User: The target is tail completion protein gp17 from Enterobacteriaceae: MTEADIYLPLSGLAGGQVYPYVAPLSPDGNVSISPPWLVFSLPQENSADVFCGAAESMTTIQIDVYALTVDDARELRRLAIDALTTLGITEIRKYQDYEPDSRLYRSTFEASITW

The starting antibody Fv, numbered sequentially along each chain, is: VH: QVQLPESGPRLVKPSETLSLTCSVSGEFGDPEGGQFTWIRQHPGKGLEWIGNILPLGFTVYSPSLKTRLTISIDTSKNQFYLRLNSATAADTAVYYCARKNFYPGKKGGQTPIADVWGQGTTVTVSS VL: DIVMTQSPLSLPVTPGEPASISCRSSQSLLLSKSYSYLDWYLQKPGQSPQLLIYLGSNRASGVPDRFSGSGSGTYFTLKISRVEAEDVGVYYCMQFFQAPRTFGQGTKVEIK

Predicted complex (target, then binder):
């Protein structure tokens, strides 16, 4: 399970503003694109090592959605969850936050993929 | 100030590969930091979005061109590339490289947004 | 793909008078309640397209206040309150609600 496998089903969302790990930054360190956008990451990967059998790997994925309103952020997160159902995501955990410096809403979810 | 000149052959024979280069210069000289777009304009017609390239080399392609299309990046040269295989007369167009240059405002403001577009390069596909 | 339909396709204008261009999308560009993901561009003769309006109604940097955008969901309007000679060119709406991003056919604005 790689970044490309996560990117592909998400790639049409937010007008194509879907990025691995960090949104584009200007030289002064501020985000250089307008909301909405999605950031995805693979913060954790675990493998069950077995001596002679097939190993089963589990990847944790994290999706952060940034938008100008909480409703837009939640809807885009819902669309991202729907898009990732083809990967067999499980253990979905959702978080809602607000970034006061940028005045953006962040809707996050984490999920597990066994592969 | 970002500049996005496009370059490449102006005449391409049918069935050959159309190849274009977008050179990035100015304050935003790091192509890894943004999303760059190819757009074309057919003679006497409107604009058509071709595709984007993102950090780590991910691409989003127009479905109608996807099977023939490759967009790539050379970060050491600050250049983006468009390759369109099996060219036909329908690929005759002015080709633009563009970058949306947005800045979400701090402290409750939205930064005024301006696009940067190249000057365009005309490609003719004919025998 | 989301189809964008502009009207009129040709718009002769008299300087100093208002002008109005409409754009309709084949599906809603409103993600939830507040913002529709639609931009307006102007391509002046011999020039590359330039952004005029983003997110339906916000003027881009350097765009005069005689330009305004309105509308939501599936129907959008670009208005020029008092047309000037420099406003001639082809106006395009574009959605960036989803990839592929798609443009309207263009509206050619020209002086009568």
């Amino acid at each position: 399970m790689t970044e490309a496998d996560i990117y592909l089903p998400l790639s049409g969302l937010a007008g194509g503003q879907v990025y691995p790990y960090v949104a584009p930054l200007s030289p002064d360190g501020n985000v250089s694109i307008s909301p909405p956008w999605l950031v995805f990451s693979l913060p954790q990967e675990n493998s069950a090592d077995v001596f002679c059998g097939a190993a089963e790997s589990m990847t944790t994925i994290q999706i952060d959605v940034y938008a100008l309103t909480v409703d837009d952020a939640r809807e885009l997160r819902r669309l991202a969850i729907d898009a990732l159902t083809t990967l067999g995501i499980t253990e979905i955990r959702k978080y809602q936050d607000y970034e006061p410096d940028s005045r953006l809403y962040r809707s996050t979810f984490e999920a597990s993929i066994t592969w | 100030q970002v500049q996005l000149p496009e370059s490449g052959p102006r005449l391409v024979k049918p069935s050959e590969t159309l190849s274009l280069t977008c050179s990035v210069s100015g304050e935003f000289g790091d192509p890894e930091g943004g999303q760059f777009t190819w757009i074309r304009q057919h003679p006497g017609k409107g604009l058509e979005w071709i595709g984007n390239i993102l950090p780590l080399g991910f691409t989003v392609y127009s479905p109608s061109l996807k099977t023939r299309l490759t967009i790539s990046i050379d970060t050491s040269k600050n250049q983006f590339y468009l390759r369109l295989n099996s060219a036909t007369a329908a690929d005759t167009a002015v080709y633009y490289c563009a970058r949306k240059n947005f800045y979400p405002g701090k402290k409750g403001g939205q930064t005024p947004i301006a696009d940067v577009w190249g000057q365009g390069t005309t490609v003719t596909v004919s025998s | 793909d989301i189809v964008m339909t502009q009207s009129p396709l040709s718009l002769p204008v008299t300087p100093g008078e208002p002008a109005s261009i409409s754009c309709r999308s084949s599906q809603s560009l409103l993600l939830s309640k507040s913002y529709s993901y639609l931009d307006w561009y102007l391509q002046k003769p011999g020039q590359s397209p330039q952004l005029l309006i983003y997110l339906g109604s916000n003027r881009a940097s350097g765009v005069p206040d005689r330009f305004s955008g309105s509308g939501s969901g599936t129907y959008f309007t670009l208005k020029i309150s008092r047309v000037e000679a420099e406003d001639v060119g082809v106006y395009y709406c574009m959605q960036f609600f989803q990839a592929p991003r798609t443009f309207g056919q263009g509206t050619k604005v020209e002086i009568k």

Expert: Every structure here, and every gain, loss or tie in binding, is computed rather than measured.

User: Would you keep the VH G108P/VL Y35F variant or drop it?

Expert: Drop it; predicted binding suffers. Proline restricts the CDR-H3 backbone, and phenylalanine removes a hydroxyl from CDR-L1. Neither the start nor this variant has a reliable placement on the target, so contacts cannot explain the loss.

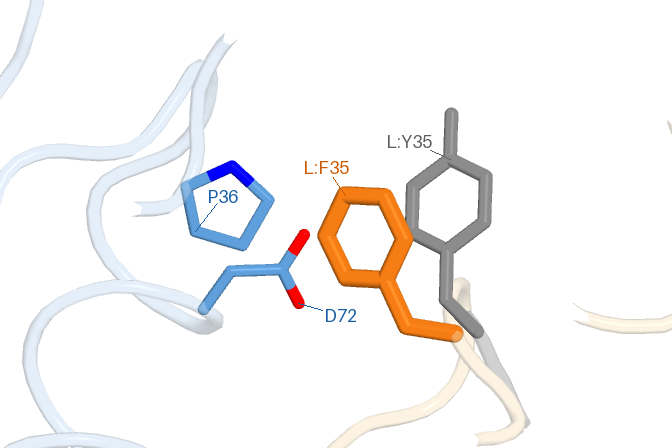
VL Y35F near target P36 and D72, with the old binder laid onto the new pose, the old side chain gray, the new one orange and target residues blue. Each close-up shows one of several predicted models, with close polar atoms joined by dashes; a bond that most other predictions lack is treated as absent in the text.

User: Real talk, is VH Y103R/G108R bad news for binding?

Expert: Yes, modelled binding falls below the start. CDR-H3 trades an aromatic ring and a flexible glycine for long, positive side chains, and the pose remains uncertain.

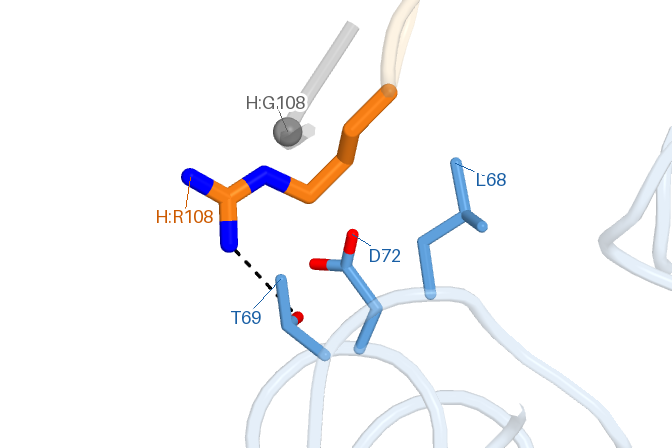
VH G108R near target L68, T69 and D72, with the old binder overlaid on the new pose.

User: If the VH Y103V variant were made, would it lose grip on the target?

Expert: Yes, its grip is expected to loosen. A small, branched side chain replaces the CDR-H3 tyrosine, with no dependable pose to show why that hurts.

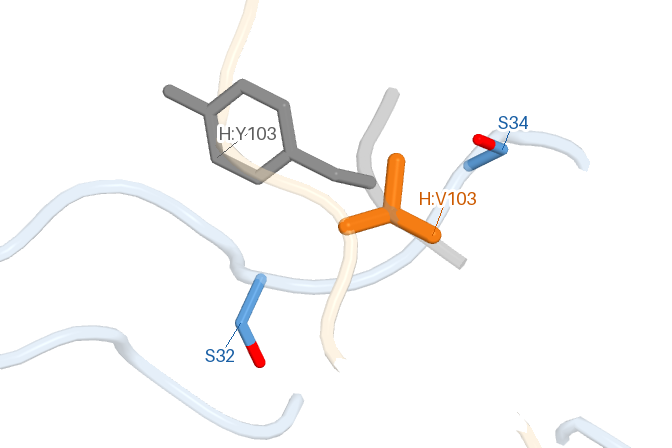
VH Y103V near target S32 and S34, with the old binder overlaid on the new pose.

User: Could you give me your best estimate of whether VL L31V/S34T strengthens, weakens or preserves binding?

Expert: Weakens, by this estimate. Both substitutions put branching next to the CDR-L1 backbone. That might disturb the loop, but the contacts are unresolved.

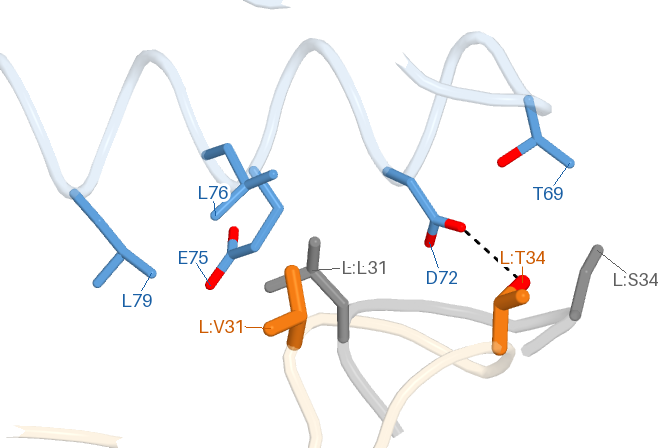
VL L31V/S34T with target T69, D72, E75, L76 and L79.

User: Would you keep VH Y103F/VL L31K or drop it?

Expert: Drop it; computed binding declines. CDR-H3 loses a hydroxyl, while a hydrophobic CDR-L1 position becomes charged. No trustworthy pose emerges to explain either change.

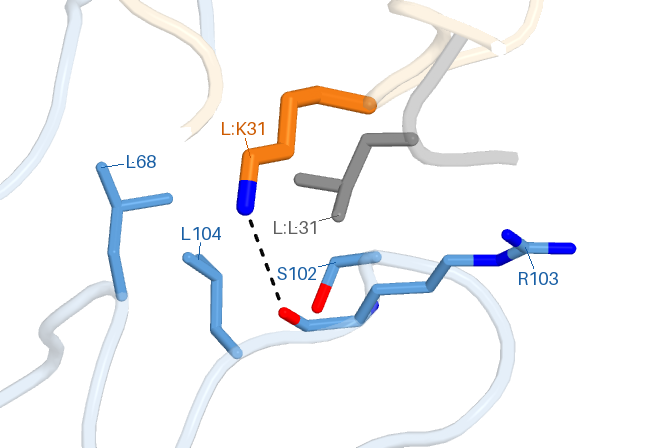
VL L31K near target L68, S102, R103 and L104, with the old binder overlaid on the new pose.

User: Is VH F58V/F102L bad news for binding?

Expert: Yes, predicted binding suffers. Rings in CDR-H2 and CDR-H3 give way to smaller aliphatic groups, and where the antibody sits is still unclear.

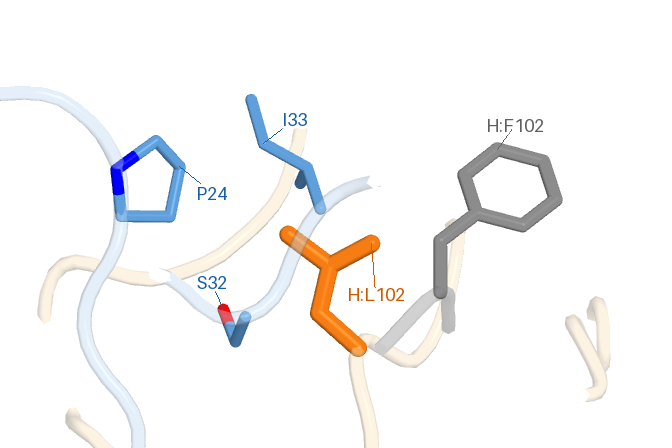
VH F102L near target P24, S32 and I33, with the old binder overlaid on the new pose.

User: Would the VL Y37A variant lose grip on the target?

Expert: Yes, the modelled grip loosens. This CDR-L1 side chain shrinks to a methyl group, though without a settled pose I cannot name a lost contact.

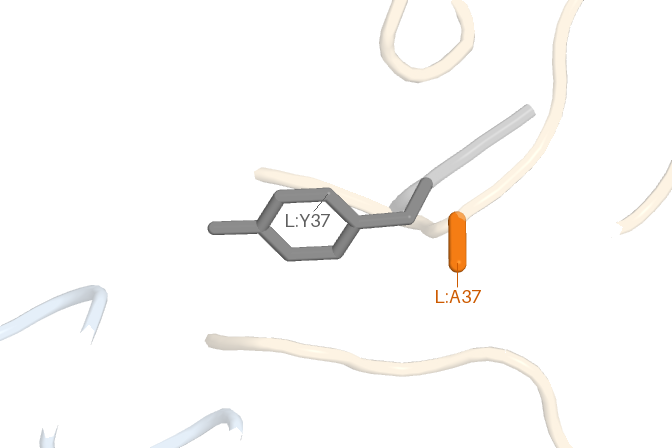
VL Y37A, with the old binder overlaid on the new pose and no target residue close enough to draw.

User: By your best estimate, does VH Y103F alone strengthen, weaken or preserve binding?

Expert: It is predicted to weaken it, again without a reliable pose. Every variant replacing this tyrosine with arginine, valine or phenylalanine fares worse, which suggests that the whole side chain matters, hydroxyl included.

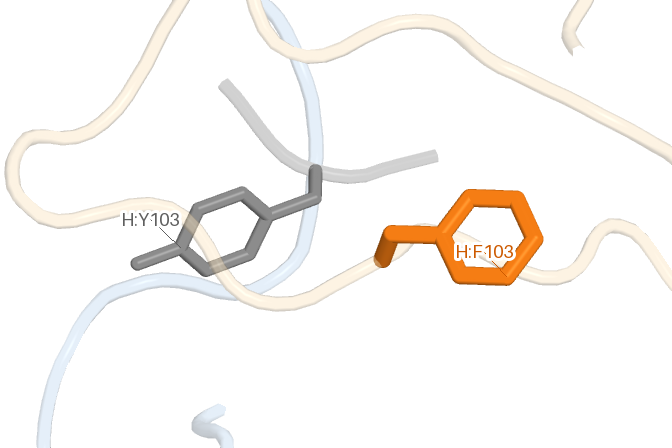
VH Y103F, with the old binder overlaid on the new pose and no target residue within drawing range.

User: Would you keep the VH R99E variant or drop it?

Expert: Drop it; expected binding falls. The charge reverses at the base of CDR-H3, but the placement is too uncertain to supply a reason. The start remains the running best.

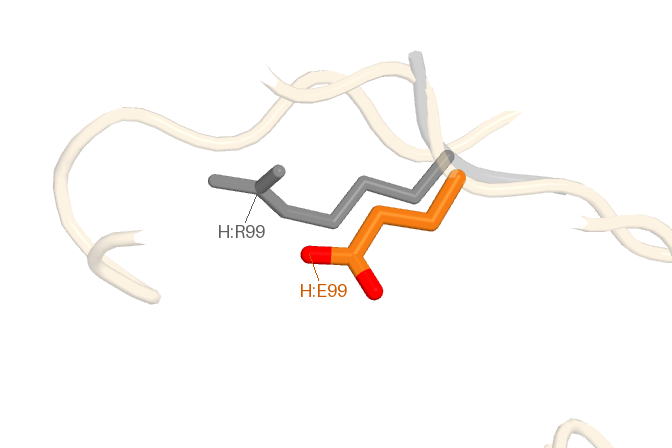
VH R99E, with the old binder overlaid on the new pose and no target residue near enough to show.

User: Real talk, is VH F58L/VL R101F bad news for binding?

Expert: No, good news: predicted binding rises sharply, and this becomes the running best. There is now a well-defined pose. VH L58 in CDR-H2 nestles against target E3, A4, Y7 and P20, while VL F101 in CDR-L3 rests on target G12.

Leucine may fit that largely nonpolar patch better than a rigid ring, and phenylalanine may suit the exposed backbone at a glycine better than a charged arginine. The substitutions arrive together, so neither gets sole credit.

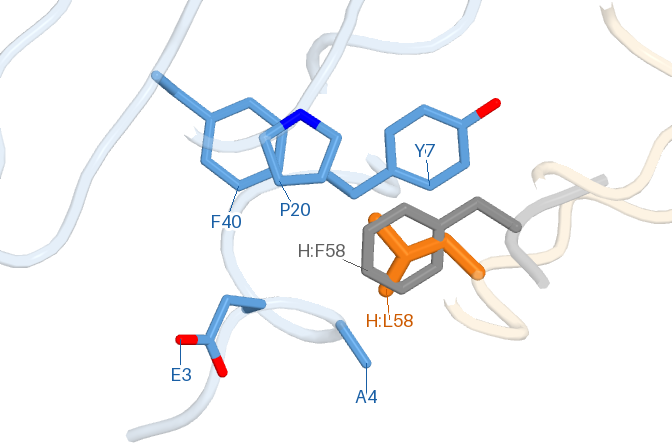
VH F58L with target E3, A4, Y7, P20 and F40.

User: If VL A99L were added, would the antibody lose grip?

Expert: No, its grip is predicted to tighten, and the substitution joins the running best. In CDR-L3, alanine only grazes target S11 and G12, whereas leucine packs against both, probably filling space that a methyl cannot reach. Elsewhere, VH Y103 gains packing with target S34, and VH F102 loses it with target Q17.

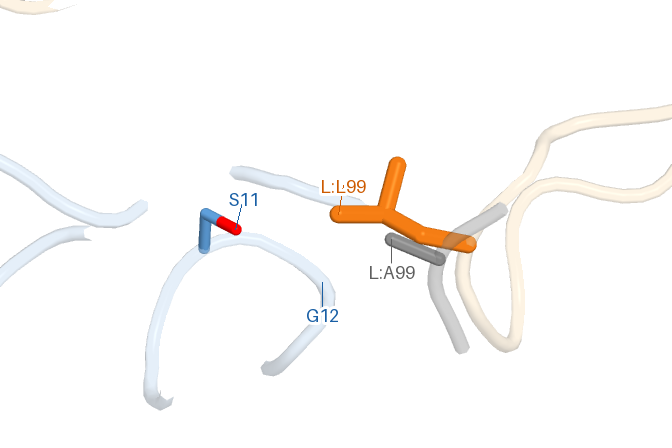
VL A99L with target S11 and G12.

User: Could you estimate whether VH G34Y strengthens, weakens or preserves binding?

Expert: Roughly preserves it, by this estimate, so the running best is unchanged. The CDR-H1 glycine brushes target Y19, while the much larger tyrosine finds no consistent partner. A backbone hydrogen bond appears between VH Y103 and target S34, without a clear net benefit.

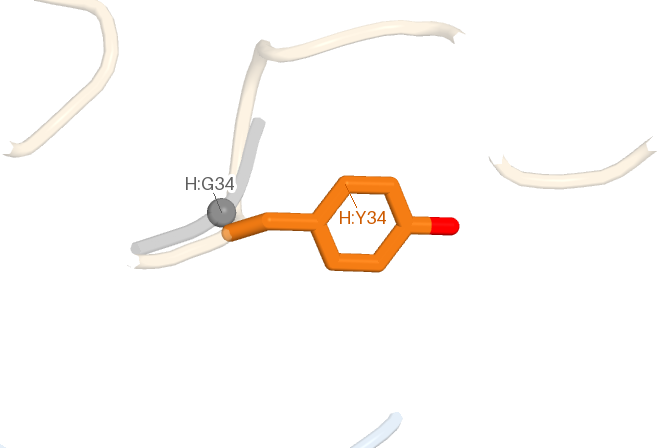
VH G34Y, with no target residue close enough to draw.

User: Would you keep VL Y35T/F97T or drop it?

Expert: Drop it; predicted binding suffers badly. In the running best, VL Y35 in CDR-L1 lies against target P35, P36 and D72, and VL F97 in CDR-L3 just reaches target G12. With both threonines, the pose becomes unreliable. Aromatic rings pack well on prolines, so losing the tyrosine is a plausible cause, but this pair does not isolate it.

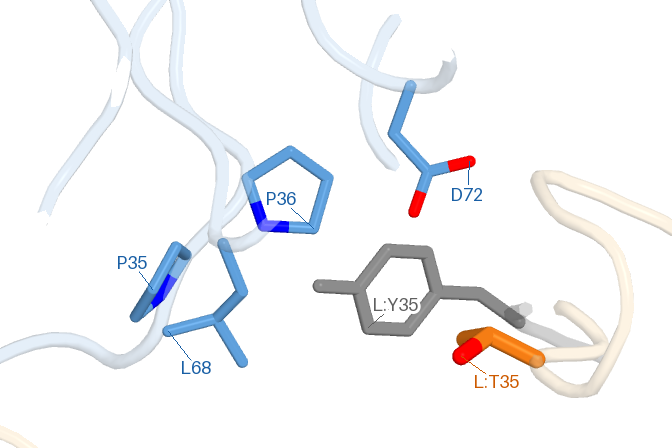
VL Y35T near target P35, P36, L68 and D72, with the variant overlaid on the earlier design's pose.

User: Is VL Y37T bad news for binding?

Expert: Yes, computed binding drops steeply, so the tyrosine stays. Its ring covers target A14 and G15, and with threonine the antibody no longer has a dependable placement. Such small target residues leave a shallow surface that probably needs a long, flat side chain to reach it.

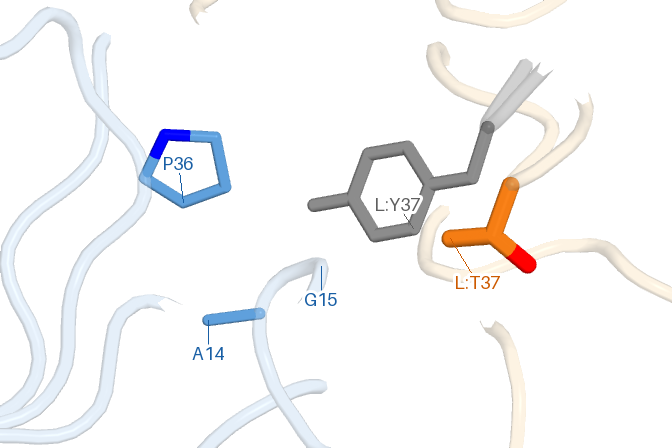
VL Y37T with target A14, G15 and P36.

User: If the VH N101L variant were made, would it lose grip?

Expert: No, its modelled grip stays about the same, and the running best keeps asparagine. That CDR-H3 residue skims target Q17 and I33. Leucine also skims them, along with target S32, while VH Y103 loses its packing on target S34. Extra hydrophobicity seems to offer little where contact is so light.

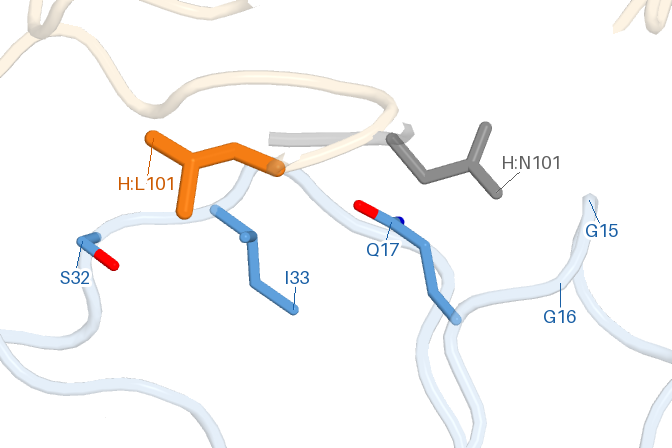
VH N101L with target G15, G16, Q17, S32 and I33.

User: What is your best estimate for VL Y37G: stronger, weaker or preserved binding?

Expert: Much weaker, by this estimate, so it is not carried forward. Glycine gives up the packing on target A14 and G15, and the pose shifts. VH V60 also loses target S11, VH Y103 loses target S34, and VL L99 loses target G12. Together with the alanine and threonine results, this suggests that VL Y37 helps position the wider interface.

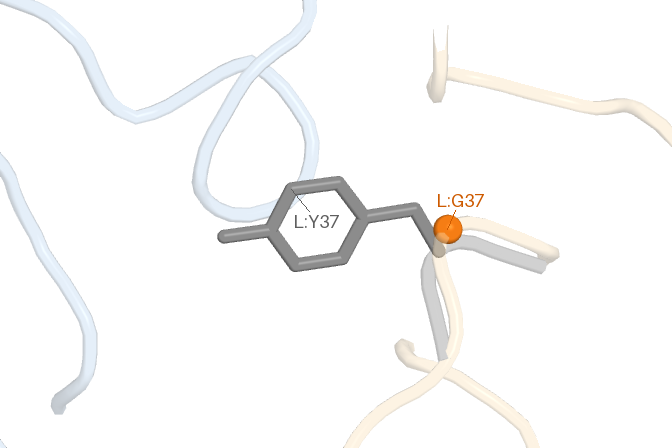
VL Y37G, with the old binder overlaid on the new pose and no target residue near enough to show.

User: Would you keep the VH F102M variant or drop it?

Expert: Keep it; predicted binding improves over the running best. The contacts do not explain why. The CDR-H3 phenylalanine packs against target S32, which methionine only brushes, and VL S32 loses its hydrogen bond to target D72. A more flexible side chain might ease the loop's fit, but that is conjecture.

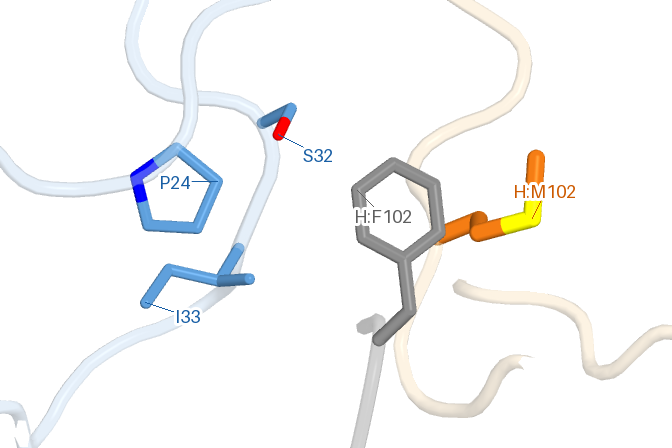
VH F102M with target P24, S32 and I33.

User: Which design comes out best overall?

Expert: The one carrying VH F58L/F102M and VL A99L/R101F, with a confidently modelled interface and far better predicted binding than the start: VH: QVQLPESGPRLVKPSETLSLTCSVSGEFGDPEGGQFTWIRQHPGKGLEWIGNILPLGLTVYSPSLKTRLTISIDTSKNQFYLRLNSATAADTAVYYCARKNMYPGKKGGQTPIADVWGQGTTVTVSS VL: DIVMTQSPLSLPVTPGEPASISCRSSQSLLLSKSYSYLDWYLQKPGQSPQLLIYLGSNRASGVPDRFSGSGSGTYFTLKISRVEAEDVGVYYCMQFFQLPFTFGQGTKVEIK

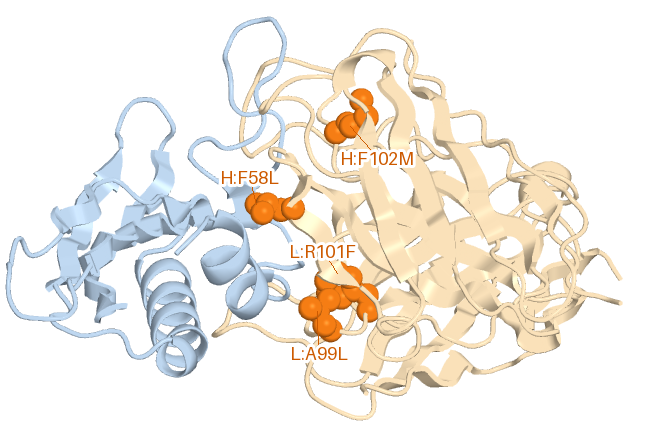
The whole final complex, with the target pale blue, the binder pale orange and side chains that differ from the start as orange spheres.

User: What does this target want from a binder?

Expert: The predictions favor aliphatic side chains in CDR-H2. VH L54, P55, L56, L58 and V60 together cover target E3, A4, Y7, S11, Y19, P20 and Y21. In CDR-L3, they favor leucine's reach at VL 99, against target S11 and G12. Phenylalanine at VL 101 is supported only in combination with VH L58, and it is not among the main final contacts.

Aromatic rings suit the target's small residues and prolines: VL Y37 on target A14 and G15, VL F96 on target G15, and VL Y35 on target P35 and P36. VH Y103 lies along target S32, I33 and S34, with a backbone-to-backbone hydrogen bond to that S32. Further hydrogen bonds run from VH Q35 to the target G16 backbone, VL Y35 to the target L68 backbone, and VL S34 to target D72, while VL L31 adds packing on target E75 and L76. Several of these positions are never varied, so their roles rest on the modelled structure alone.

At the lightly touching positions, the predictions favor methionine over phenylalanine at VH 102, and show no benefit from tyrosine at VH 34 or leucine at VH 101. They argue most strongly against shrinking VL Y37 or removing the VL Y35 and F97 rings together. They also favor keeping VH Y103, though that evidence comes from variants with uncertain poses.